Substitutions in an antibody Fv against a bacterial response regulator

The target was a response regulator from Eubacteriales, or possibly one domain of it. The binding site lay mostly on helices and their adjoining loops, where hydrophobic, polar and charged side chains sat close together.

Target sequence: MNILVIDNDPAELERLTACLQEKGADVKVTAFTDPLLAVKYGYNNPVDVVYAKTDMRGLGGEDVARLLRNIHPDIRIELQDT

The binder was an antibody Fv with a heavy chain (HC) and a light chain (LC), each numbered sequentially rather than by an antibody convention.

Starting sequence: VH: EVQLVESGGGLVQPGRSLRLSCAASGFTISDYAMHWARQVPGKGLEWVSGINAEIGHTEYADSVKGRFAMSRDNAKNSLYLEMNSLRTEDTALYYCAKEIGSIDSKEYGGMDVWGQGTTVTVSS VL: DIQMTQSPSSLSASVGDRVTITCRASQSVYSALSWYQQKPGKAPKLLINSASTLQSGVPPWFSGSGSGTDFTLTISSLQPEDFATYYCQQDLAFPYTFGQGTKVEIK

Predicted structure:
Amino acid sequence: MNILVIDNDPAELERLTACLQEKGADVKVTAFTDPLLAVKYGYNNPVDVVYAKTDMRGLGGEDVARLLRNIHPDIRIELQDT
Amino acid sequence: EVQLVESGGGLVQPGRSLRLSCAASGFTISDYAMHWARQVPGKGLEWVSGINAEIGHTEYADSVKGRFAMSRDNAKNSLYLEMNSLRTEDTALYYCAKEIGSIDSKEYGGMDVWGQGTTVTVSS
Amino acid sequence: DIQMTQSPSSLSASVGDRVTITCRASQSVYSALSWYQQKPGKAPKLLINSASTLQSGVPPWFSGSGSGTDFTLTISSLQPEDFATYYCQQDLAFPYTFGQGTKVEIK
């Protein structure tokens, strides 16, 4: 399972990443503080689930979801509140 | 040395087909998003199609959708553009291009390597 | 589809002049904007990606700015070798789209 995690706050990003990696041995977590880089990564790599903060500087979680669904129509999106 | 070389251009009649090739060297094409663009002499650039890296999803400009098919052959490190039902407005110089960014890159976006192009002329 | 509109279509300037070229997107592309230079008979050359990141080997008198819908390429001191056509391109999402180009002529 390929998980993408996006949060402008490096500390929150690290916490969520560690939490998600404990879910199982077959989980690969890739994390970004920059949502635009995360979208470009998702355009070029497998992504099954996205955990994205709803409100981020520049490009918010709803925008990330919309953009990634163009490439990953079955992607699961988990928007995170502050 | 990173290089792209297009081939397969020529003179064809409207309604006919043509296959363009792009041979890549110095990098593995499946690691990057790859694109076709075209340019009518004396006119601007037009994006034609793209294929994303590992996933291999293709998209097309509306002007060519349904007529062109982009693919890659990882064993030959080559990119292809199958052009069907050609029209006179498809007459152009066709480039292939590599987009910046691999899985480990912190930089994404922009086409940093281009070939010299191959000319397609669609005329009666 | 995201439309990219460049302004002006062409301009003439003297060596040493400051030149600005603008690019406007029909909807926000955030910072997913690239600038290319093309000289006659040559393939395009990437100057700037991510709106403002100057590519290696590009002269320091080039700069890019902007985000969202409005972007600017600046040539702070025009050189004779900067005679070319310049294109912006959004690379946020497929289909990618180019602006129509801006031809910069010396003198």
């Amino acid at each position: 399972m390929n998980i993408l995690v996006i949060d402008n706050d490096p500390a929150e990003l690290e916490r969520l990443t560690a939490c998600l990696q404990e879910k199982g041995a077959d989980v690969k977590v890739t994390a970004f503080t920059d949502p635009l880089l995360a979208v470009k990564y998702g355009y070029n790599n497998p992504v099954d689930v996205v955990y994205a903060k709803t409100d981020m500087r520049g490009l918010g979680g709803e925008d990330v979801a919309r953009l990634l669904r163009n490439i990953h129509p079955d992607i699961r999106i988990e928007l995170q509140d502050t | 040395e990173v290089q792209l070389v297009e081939s397969g251009g020529g003179l064809v009649q409207p309604g006919r087909s043509l296959r363009l090739s792009c041979a890549a060297s110095g990098f593995t094409i499946s690691d990057y998003a790859m694109h076709w663009a075209r340019q009518v002499p004396g006119k601007g650039l037009e994006w034609v199609s793209g294929i994303n890296a590992e996933i291999g999803h293709t998209e097309y400009a509306d002007s060519v959708k349904g007529r062109f098919a982009m693919s890659r052959d990882n064993a030959k490190n080559s990119l292809y553009l199958e052009m069907n039902s050609l029209r006179t407005e498809d007459t152009a110089l066709y480039y292939c291009a590599k987009e910046i960014g691999s899985i480990d890159s912190k930089e994404y976006g922009g086409m940093d390597v281009w070939g010299q192009g191959t000319t397609v002329t669609v005329s009666s | 589809d995201i439309q990219m509109t460049q302004s002006p279509s062409s301009l003439s300037a003297s060596v040493g002049d400051r030149v600005t070229i603008t690019c406007r997107a029909s909807q926000s592309v955030y910072s997913a904007l690239s600038w290319y230079q093309q000289k006659p008979g040559k393939a395009p050359k990437l100057l700037i990606n991510s709106a403002s990141t100057l590519q290696s080997g590009v002269p320091p008198w080039f700069s890019g700015s902007g985000s969202g819908t409005d972007f600017t390429l600046t040539i702070s001191s025009l050189q004779p070798e900067d005679f070319a056509t310049y294109y912006c391109q959004q690379d946020l999402a497929f289909p990618y789209t180019f602006g129509q180009g801006t031809k910069v002529e010396i003198k």

In the starting model, the second HC binding loop lay along target Tyr43, Asn44 and Asn45. The third loops of both chains met at target Lys40, and the LC also reached target Leu36, Leu59 and Leu67. All structures and binding outcomes here were computed, and none was measured.

Introduced into the starting sequence, HC E54N produced a large gain in predicted binding. The glutamate had held target Asn44 through a hydrogen bond between backbones. The asparagine bonded to the Asn44 backbone and also to target Asn45, suggesting that a short, neutral amide suited this amide-rich patch. Elsewhere, LC Asp91 gained a salt bridge to target Lys40 and LC Leu92 a backbone hydrogen bond to target Tyr43, while some HC packing on target Tyr41 and His72 disappeared. This variant became the parent sequence, the basis for further substitutions until something improved on it.

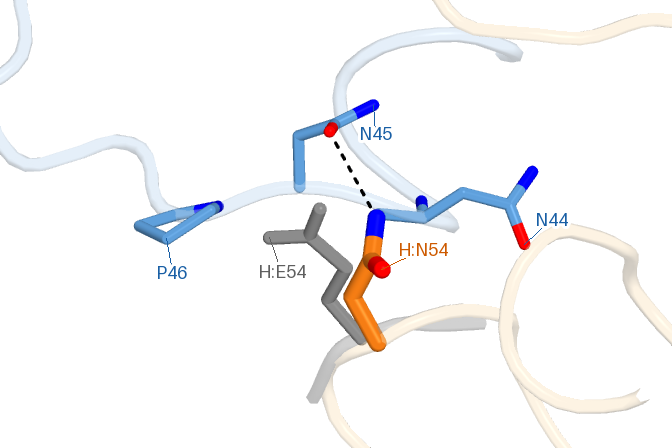
HC E54N beside target Asn44, Asn45 and Pro46, with the old side chain in gray, the new in orange and target residues in blue. These views use one predicted model apiece and draw its polar contacts as dashes; the text goes by what most predictions agree on, which may be fewer bonds.

The HC I103P variant was expected to bind about as tightly as the parent sequence. The isoleucine had only grazed target Tyr41 and Asn45, so there was probably little to lose when proline made no lasting contact. HC Tyr108 also came away from target Leu37 at no evident cost. The substitution was not kept.

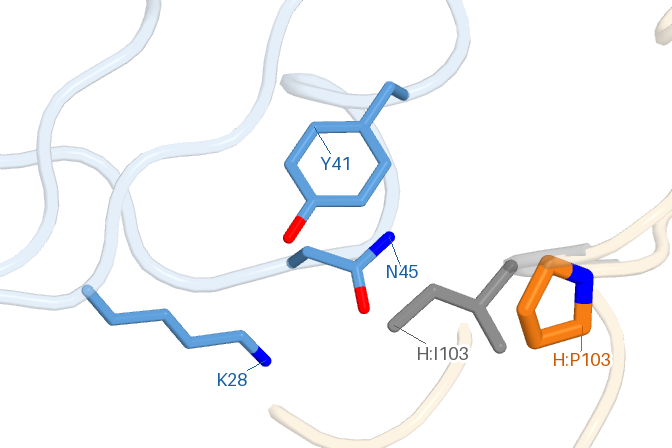
HC I103P with target Lys28, Tyr41 and Asn45.

Predicted affinity for HC E99K + HC Y108V + HC G109N + LC L92Y was severely compromised. The variant could not be placed reliably on the target, so its contacts were unknown. In the parent sequence, HC Glu99 had formed a salt bridge with target Lys40, which a lysine would be expected to repel. However, HC Tyr108 had rested on target Leu37 and Lys40, and LC Leu92 on target Leu67, so charge reversal was only one possible cause. The set was discarded.

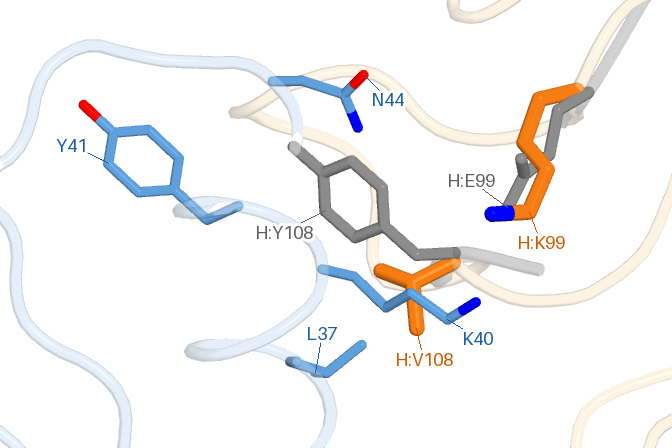
HC Y108V and HC E99K, laid onto the parent pose, with target Leu37, Lys40, Tyr41 and Asn44.

In the prediction, LC L92Q looked like a far worse binder than the parent sequence and was dropped. The leucine had packed against target Leu67 while its backbone bonded to target Tyr43. No dependable arrangement emerged for the variant, but the single substitution suggested that polar glutamine could not stand in for leucine on this hydrophobic surface.

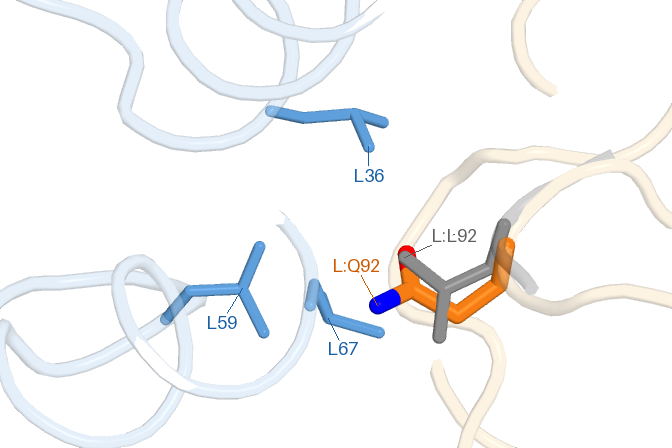
LC L92Q, laid onto the parent pose, with target Leu36, Leu59 and Leu67.

Introduced together, HC E99Y + HC K106Q + LC F94L + LC Y96W produced a large loss in modelled binding. Target Lys40 lost its salt bridge to HC Glu99 and its hydrogen bond to LC Tyr96. LC Leu94 merely brushed target Tyr43, where phenylalanine had packed, and HC Gln106 gave up a faint contact with target Leu37. Depriving Lys40 of partners was a plausible cause, though not an isolated one. The parent sequence stayed.

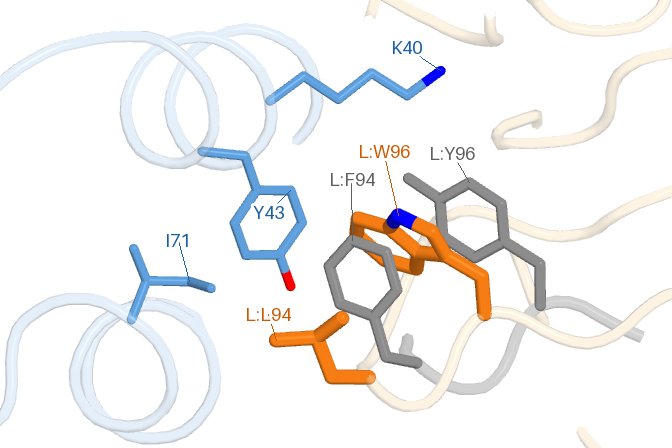
LC F94L and LC Y96W with target Lys40, Tyr43 and Ile71.

The HC N52S variant was expected to bind more tightly than the parent sequence. Serine preserved the asparagine's hydrogen bond to the target Tyr43 backbone and added packing against target Asn44. HC Ile55 gained a backbone hydrogen bond with Asn44 and contact with target Pro46, and LC Phe94 reached target Ile71. The smaller side chain may have let the loop settle closer. N52S was carried forward.

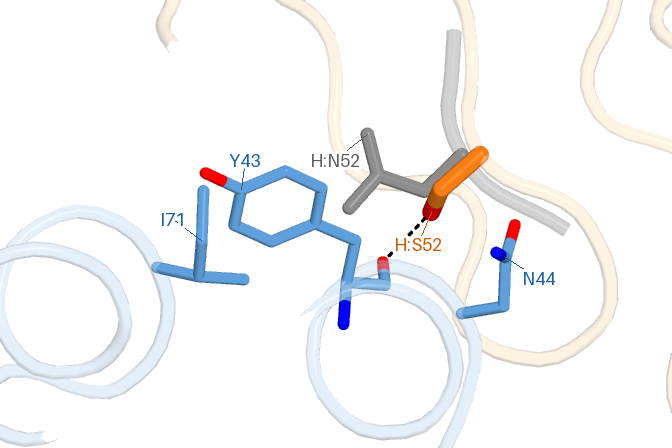
HC N52S with target Tyr43, Asn44 and Ile71.

Computed affinity for HC Y108L + LC D91P + LC L92E + LC Y96W fell sharply. HC Leu108 retained the tyrosine's contact with target Leu36 but not with Leu37 or Lys40. LC positions 91 and 96 stopped bonding to Lys40, although the HC Glu107 backbone picked it up. LC Glu92 scarcely met target Leu67, as might be expected of a charge beside a hydrophobic residue, and LC Tyr30 lost its bond to target Asp63. No single substitution could be blamed, and none was kept.

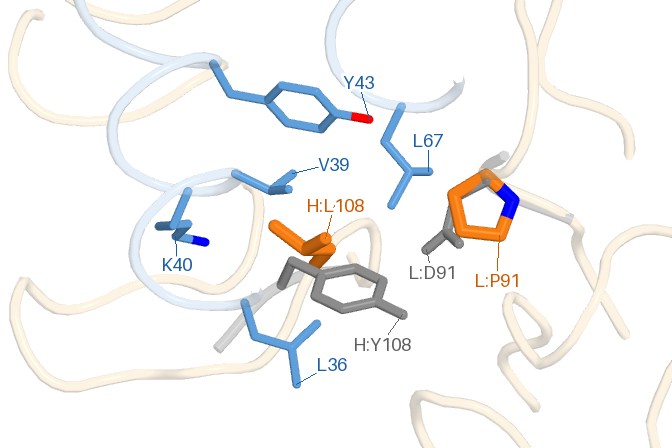
HC Y108L and LC D91P, with the old binder laid onto the new pose, near target Leu36, Val39, Lys40, Tyr43 and Leu67.

As modelled, HC K106E looked like neither a better nor a worse binder than the parent sequence. The lysine had skimmed target Ala31, Phe32 and Leu37, and the glutamate skimmed only Leu37. Neither had a charged partner there, which probably explained why reversing the charge mattered so little. The lysine remained.

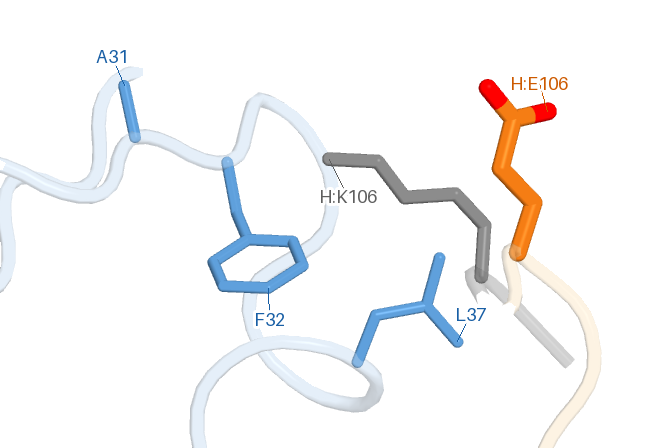
HC K106E with target Ala31, Phe32 and Leu37.

Introduced into the parent sequence, HC A53Y produced essentially no net change in predicted binding. Tyrosine kept the alanine's backbone hydrogen bond and packing with target Asn44, and added packing and a hydrogen bond with target Asn45. Meanwhile, HC Ser52 lost its bond to the target Tyr43 backbone, so gains and losses may have cancelled. The substitution was not adopted.

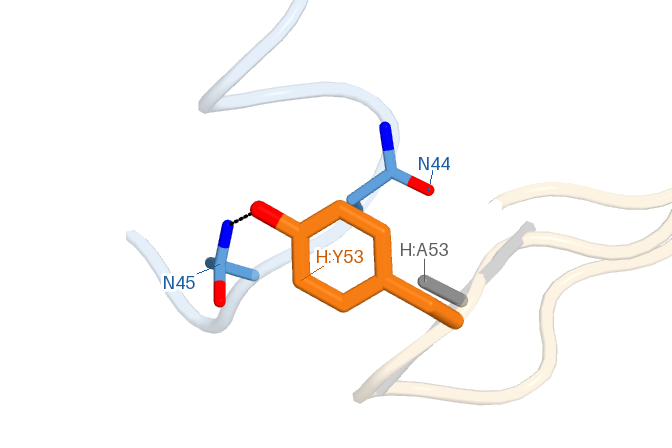
HC A53Y with target Asn44 and Asn45.

The HC I55F + HC Y108D + LC Y30L + LC A93L variant was expected to bind much more weakly than the parent sequence. HC Phe55 reached target His72 but lacked the isoleucine's backbone bond to target Asn44. HC Asp108 lost the tyrosine's packing on target Leu36, Leu37 and Lys40. LC Leu30 lay against target Asp34 and Leu37, whereas the tyrosine had bonded to target Asp63, and LC Leu93 met target Leu36. Such scattered changes suggested a shifted binder, which even a new salt bridge from HC Asp104 to target Lys28 did not rescue. The set was rejected.

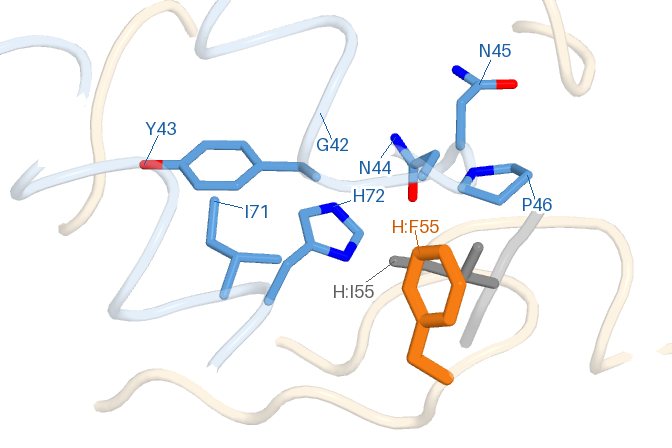
HC I55F with target Tyr43, Asn44, Asn45, Pro46 and His72 among the surrounding residues.

Predicted affinity for HC I100T + HC I103M + HC K106P + LC A93I was improved. HC Pro106 packed against target Phe32 and Tyr41, and the HC Met103 backbone bonded to target Asn45, where both predecessors had made only glancing contacts. HC Tyr108 traded packing on target Lys40 for packing and a hydrogen bond with target Asp34. HC position 100 still had no stable contact, and LC position 93 remained marginal. Proline stacks well on aromatic rings and may also have stiffened the loop, but the gain belonged to the whole set, which entered the parent sequence.

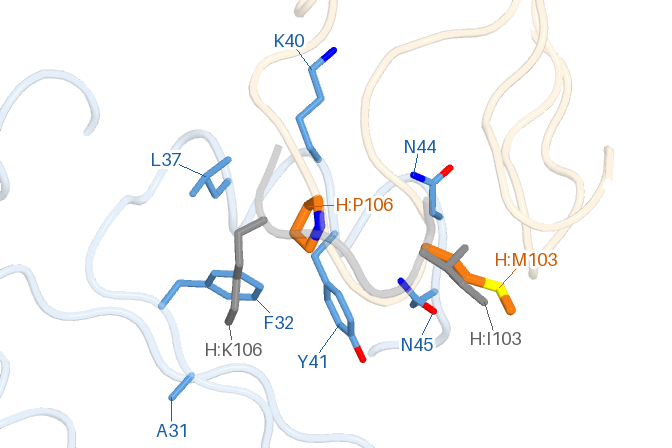
HC K106P and HC I103M with target residues including Phe32, Leu37, Tyr41 and Asn45.

In the model, HC S52D + HC I55T + LC S31N + LC F94Y looked like a far worse binder than the new parent sequence. HC Asp52 lost the serine's bond to the target Tyr43 backbone. HC Thr55 bonded there instead but gave up target Asn44 and Pro46, and HC Asn54 released target Asn45. LC Tyr94 lost the phenylalanine's packing on target Tyr43 and Ile71, while LC position 31 stayed peripheral. Changes in either chain could have contributed, and the variant was set aside.

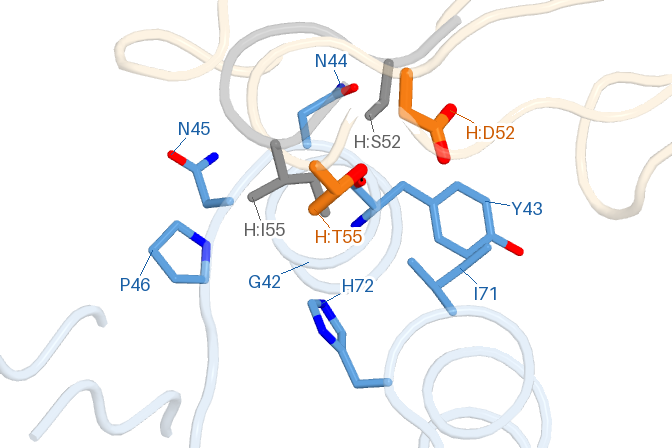
HC I55T and HC S52D with target residues including Tyr43, Asn44, Asn45 and Pro46.

Introduced alone, HC S52H produced no appreciable change in computed binding. Histidine packed against target Tyr43 in place of the serine's hydrogen bond. HC Asn54 and HC Ile55 lost their bonds to target Asn45 and Asn44, respectively. New packing by HC Met103 on those same asparagines, and by HC Pro106 on target Leu37, may have compensated. A small side chain was thus not obligatory here, although serine was retained.

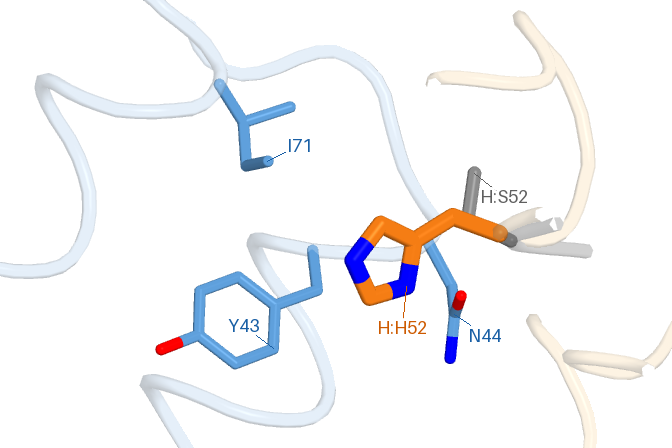
HC S52H with target Tyr43, Asn44 and Ile71.

The LC Y96S variant was expected to bind about as tightly as the parent sequence. The tyrosine's hydrogen bond to target Lys40 vanished and serine made no lasting contact, but LC Asp91 formed a salt bridge with that lysine. The tyrosine therefore seemed dispensable, perhaps because another partner took over. The parent sequence was unchanged.

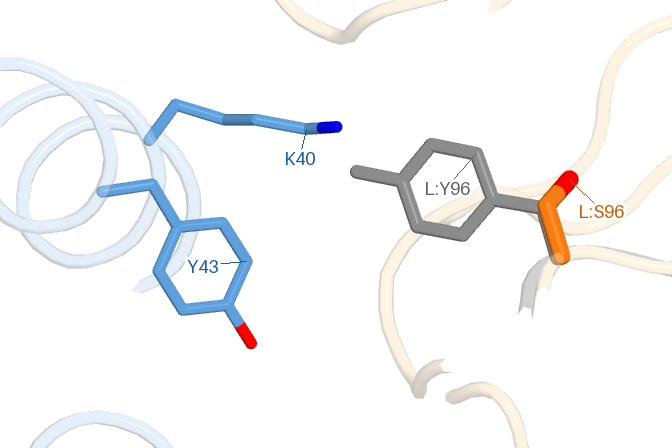
LC Y96S with target Lys40 and Tyr43.

Modelled affinity for LC D91P was essentially unaltered. The aspartate had bonded to target Lys40 through its backbone, and proline, which still offers a backbone carbonyl, did the same. HC Pro106 gained packing on target Leu37 and Lys40, while LC Leu92 lost target Val39. This hinted that D91P had not by itself caused the earlier combined loss, although the parent sequence had since changed. It was not carried forward.

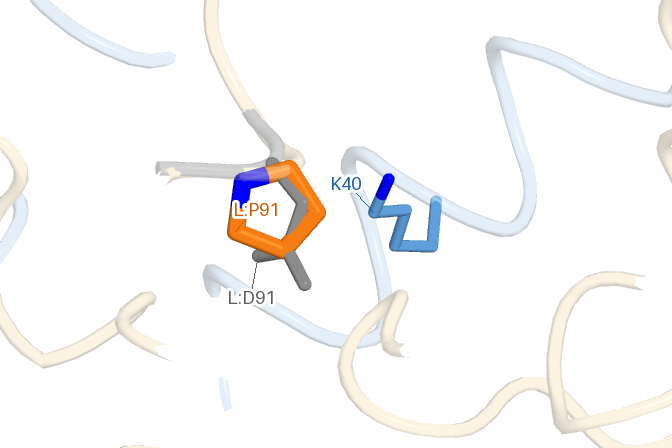
LC D91P with target Lys40.

By prediction, HC S52D alone looked like a far worse binder than the parent sequence and was discarded. Aspartate rested on target Tyr43 without the serine's hydrogen bond. HC Asn54 lost its bond to target Asn45, and HC Ile55 lost its bond to target Asn44 and its packing on target Pro46. Histidine had broken the same hydrogen bonds without penalty, so those losses alone did not explain the result. A likelier reason was the cost of partly burying a negative charge with no partner. S52D could also have sufficed for the loss in the combination that contained it.

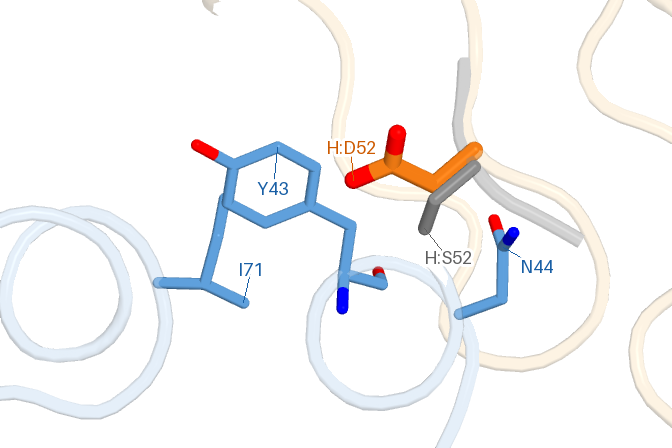
HC S52D with target Tyr43, Asn44 and Ile71.

The best design overall carried HC N52S + HC E54N + HC I100T + HC I103M + HC K106P + LC A93I. It was predicted to bind far better than the starting sequence, and its interface was modelled with confidence.

Final sequence: VH: EVQLVESGGGLVQPGRSLRLSCAASGFTISDYAMHWARQVPGKGLEWVSGISANIGHTEYADSVKGRFAMSRDNAKNSLYLEMNSLRTEDTALYYCAKETGSMDSPEYGGMDVWGQGTTVTVSS VL: DIQMTQSPSSLSASVGDRVTITCRASQSVYSALSWYQQKPGKAPKLLINSASTLQSGVPPWFSGSGSGTDFTLTISSLQPEDFATYYCQQDLIFPYTFGQGTKVEIK

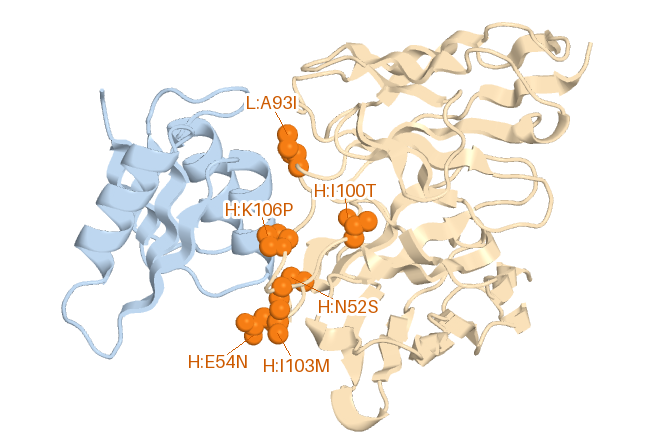
The whole final complex, with the target in pale blue, the binder in pale orange and side chains that differ from the start as orange spheres.

Taken together, the predictions favored a binder that followed target Tyr43 to Pro46 with neutral hydrogen-bonding groups. Asparagine at HC 54 gave the clearest gain, serine or histidine suited HC 52, and HC Ala53 and Ile55 supplied backbone bonds and packing. Acidic side chains at HC 52 and 54 were strongly disfavored. At target Lys40, the favored designs kept the salt bridge from HC Glu99, though that residue was never changed alone, while LC 91 tolerated proline and LC 96 tolerated serine.

The predictions also favored hydrophobic cover around these polar contacts. Leucine at LC 92, against target Leu36, Val39 and Leu67, had the most direct support. Evidence came only from combined substitutions for LC Phe94 on target Tyr43 and Ile71, HC Pro106 on target Phe32 and Tyr41, HC Tyr108 on target Asp34, Leu36 and Leu37, and LC Tyr30 on target Leu59 and Asp63. The changes to avoid, by prediction, were an acid at HC 52 or 54, a polar side chain at LC 92, and the replacement of several established contact residues at once.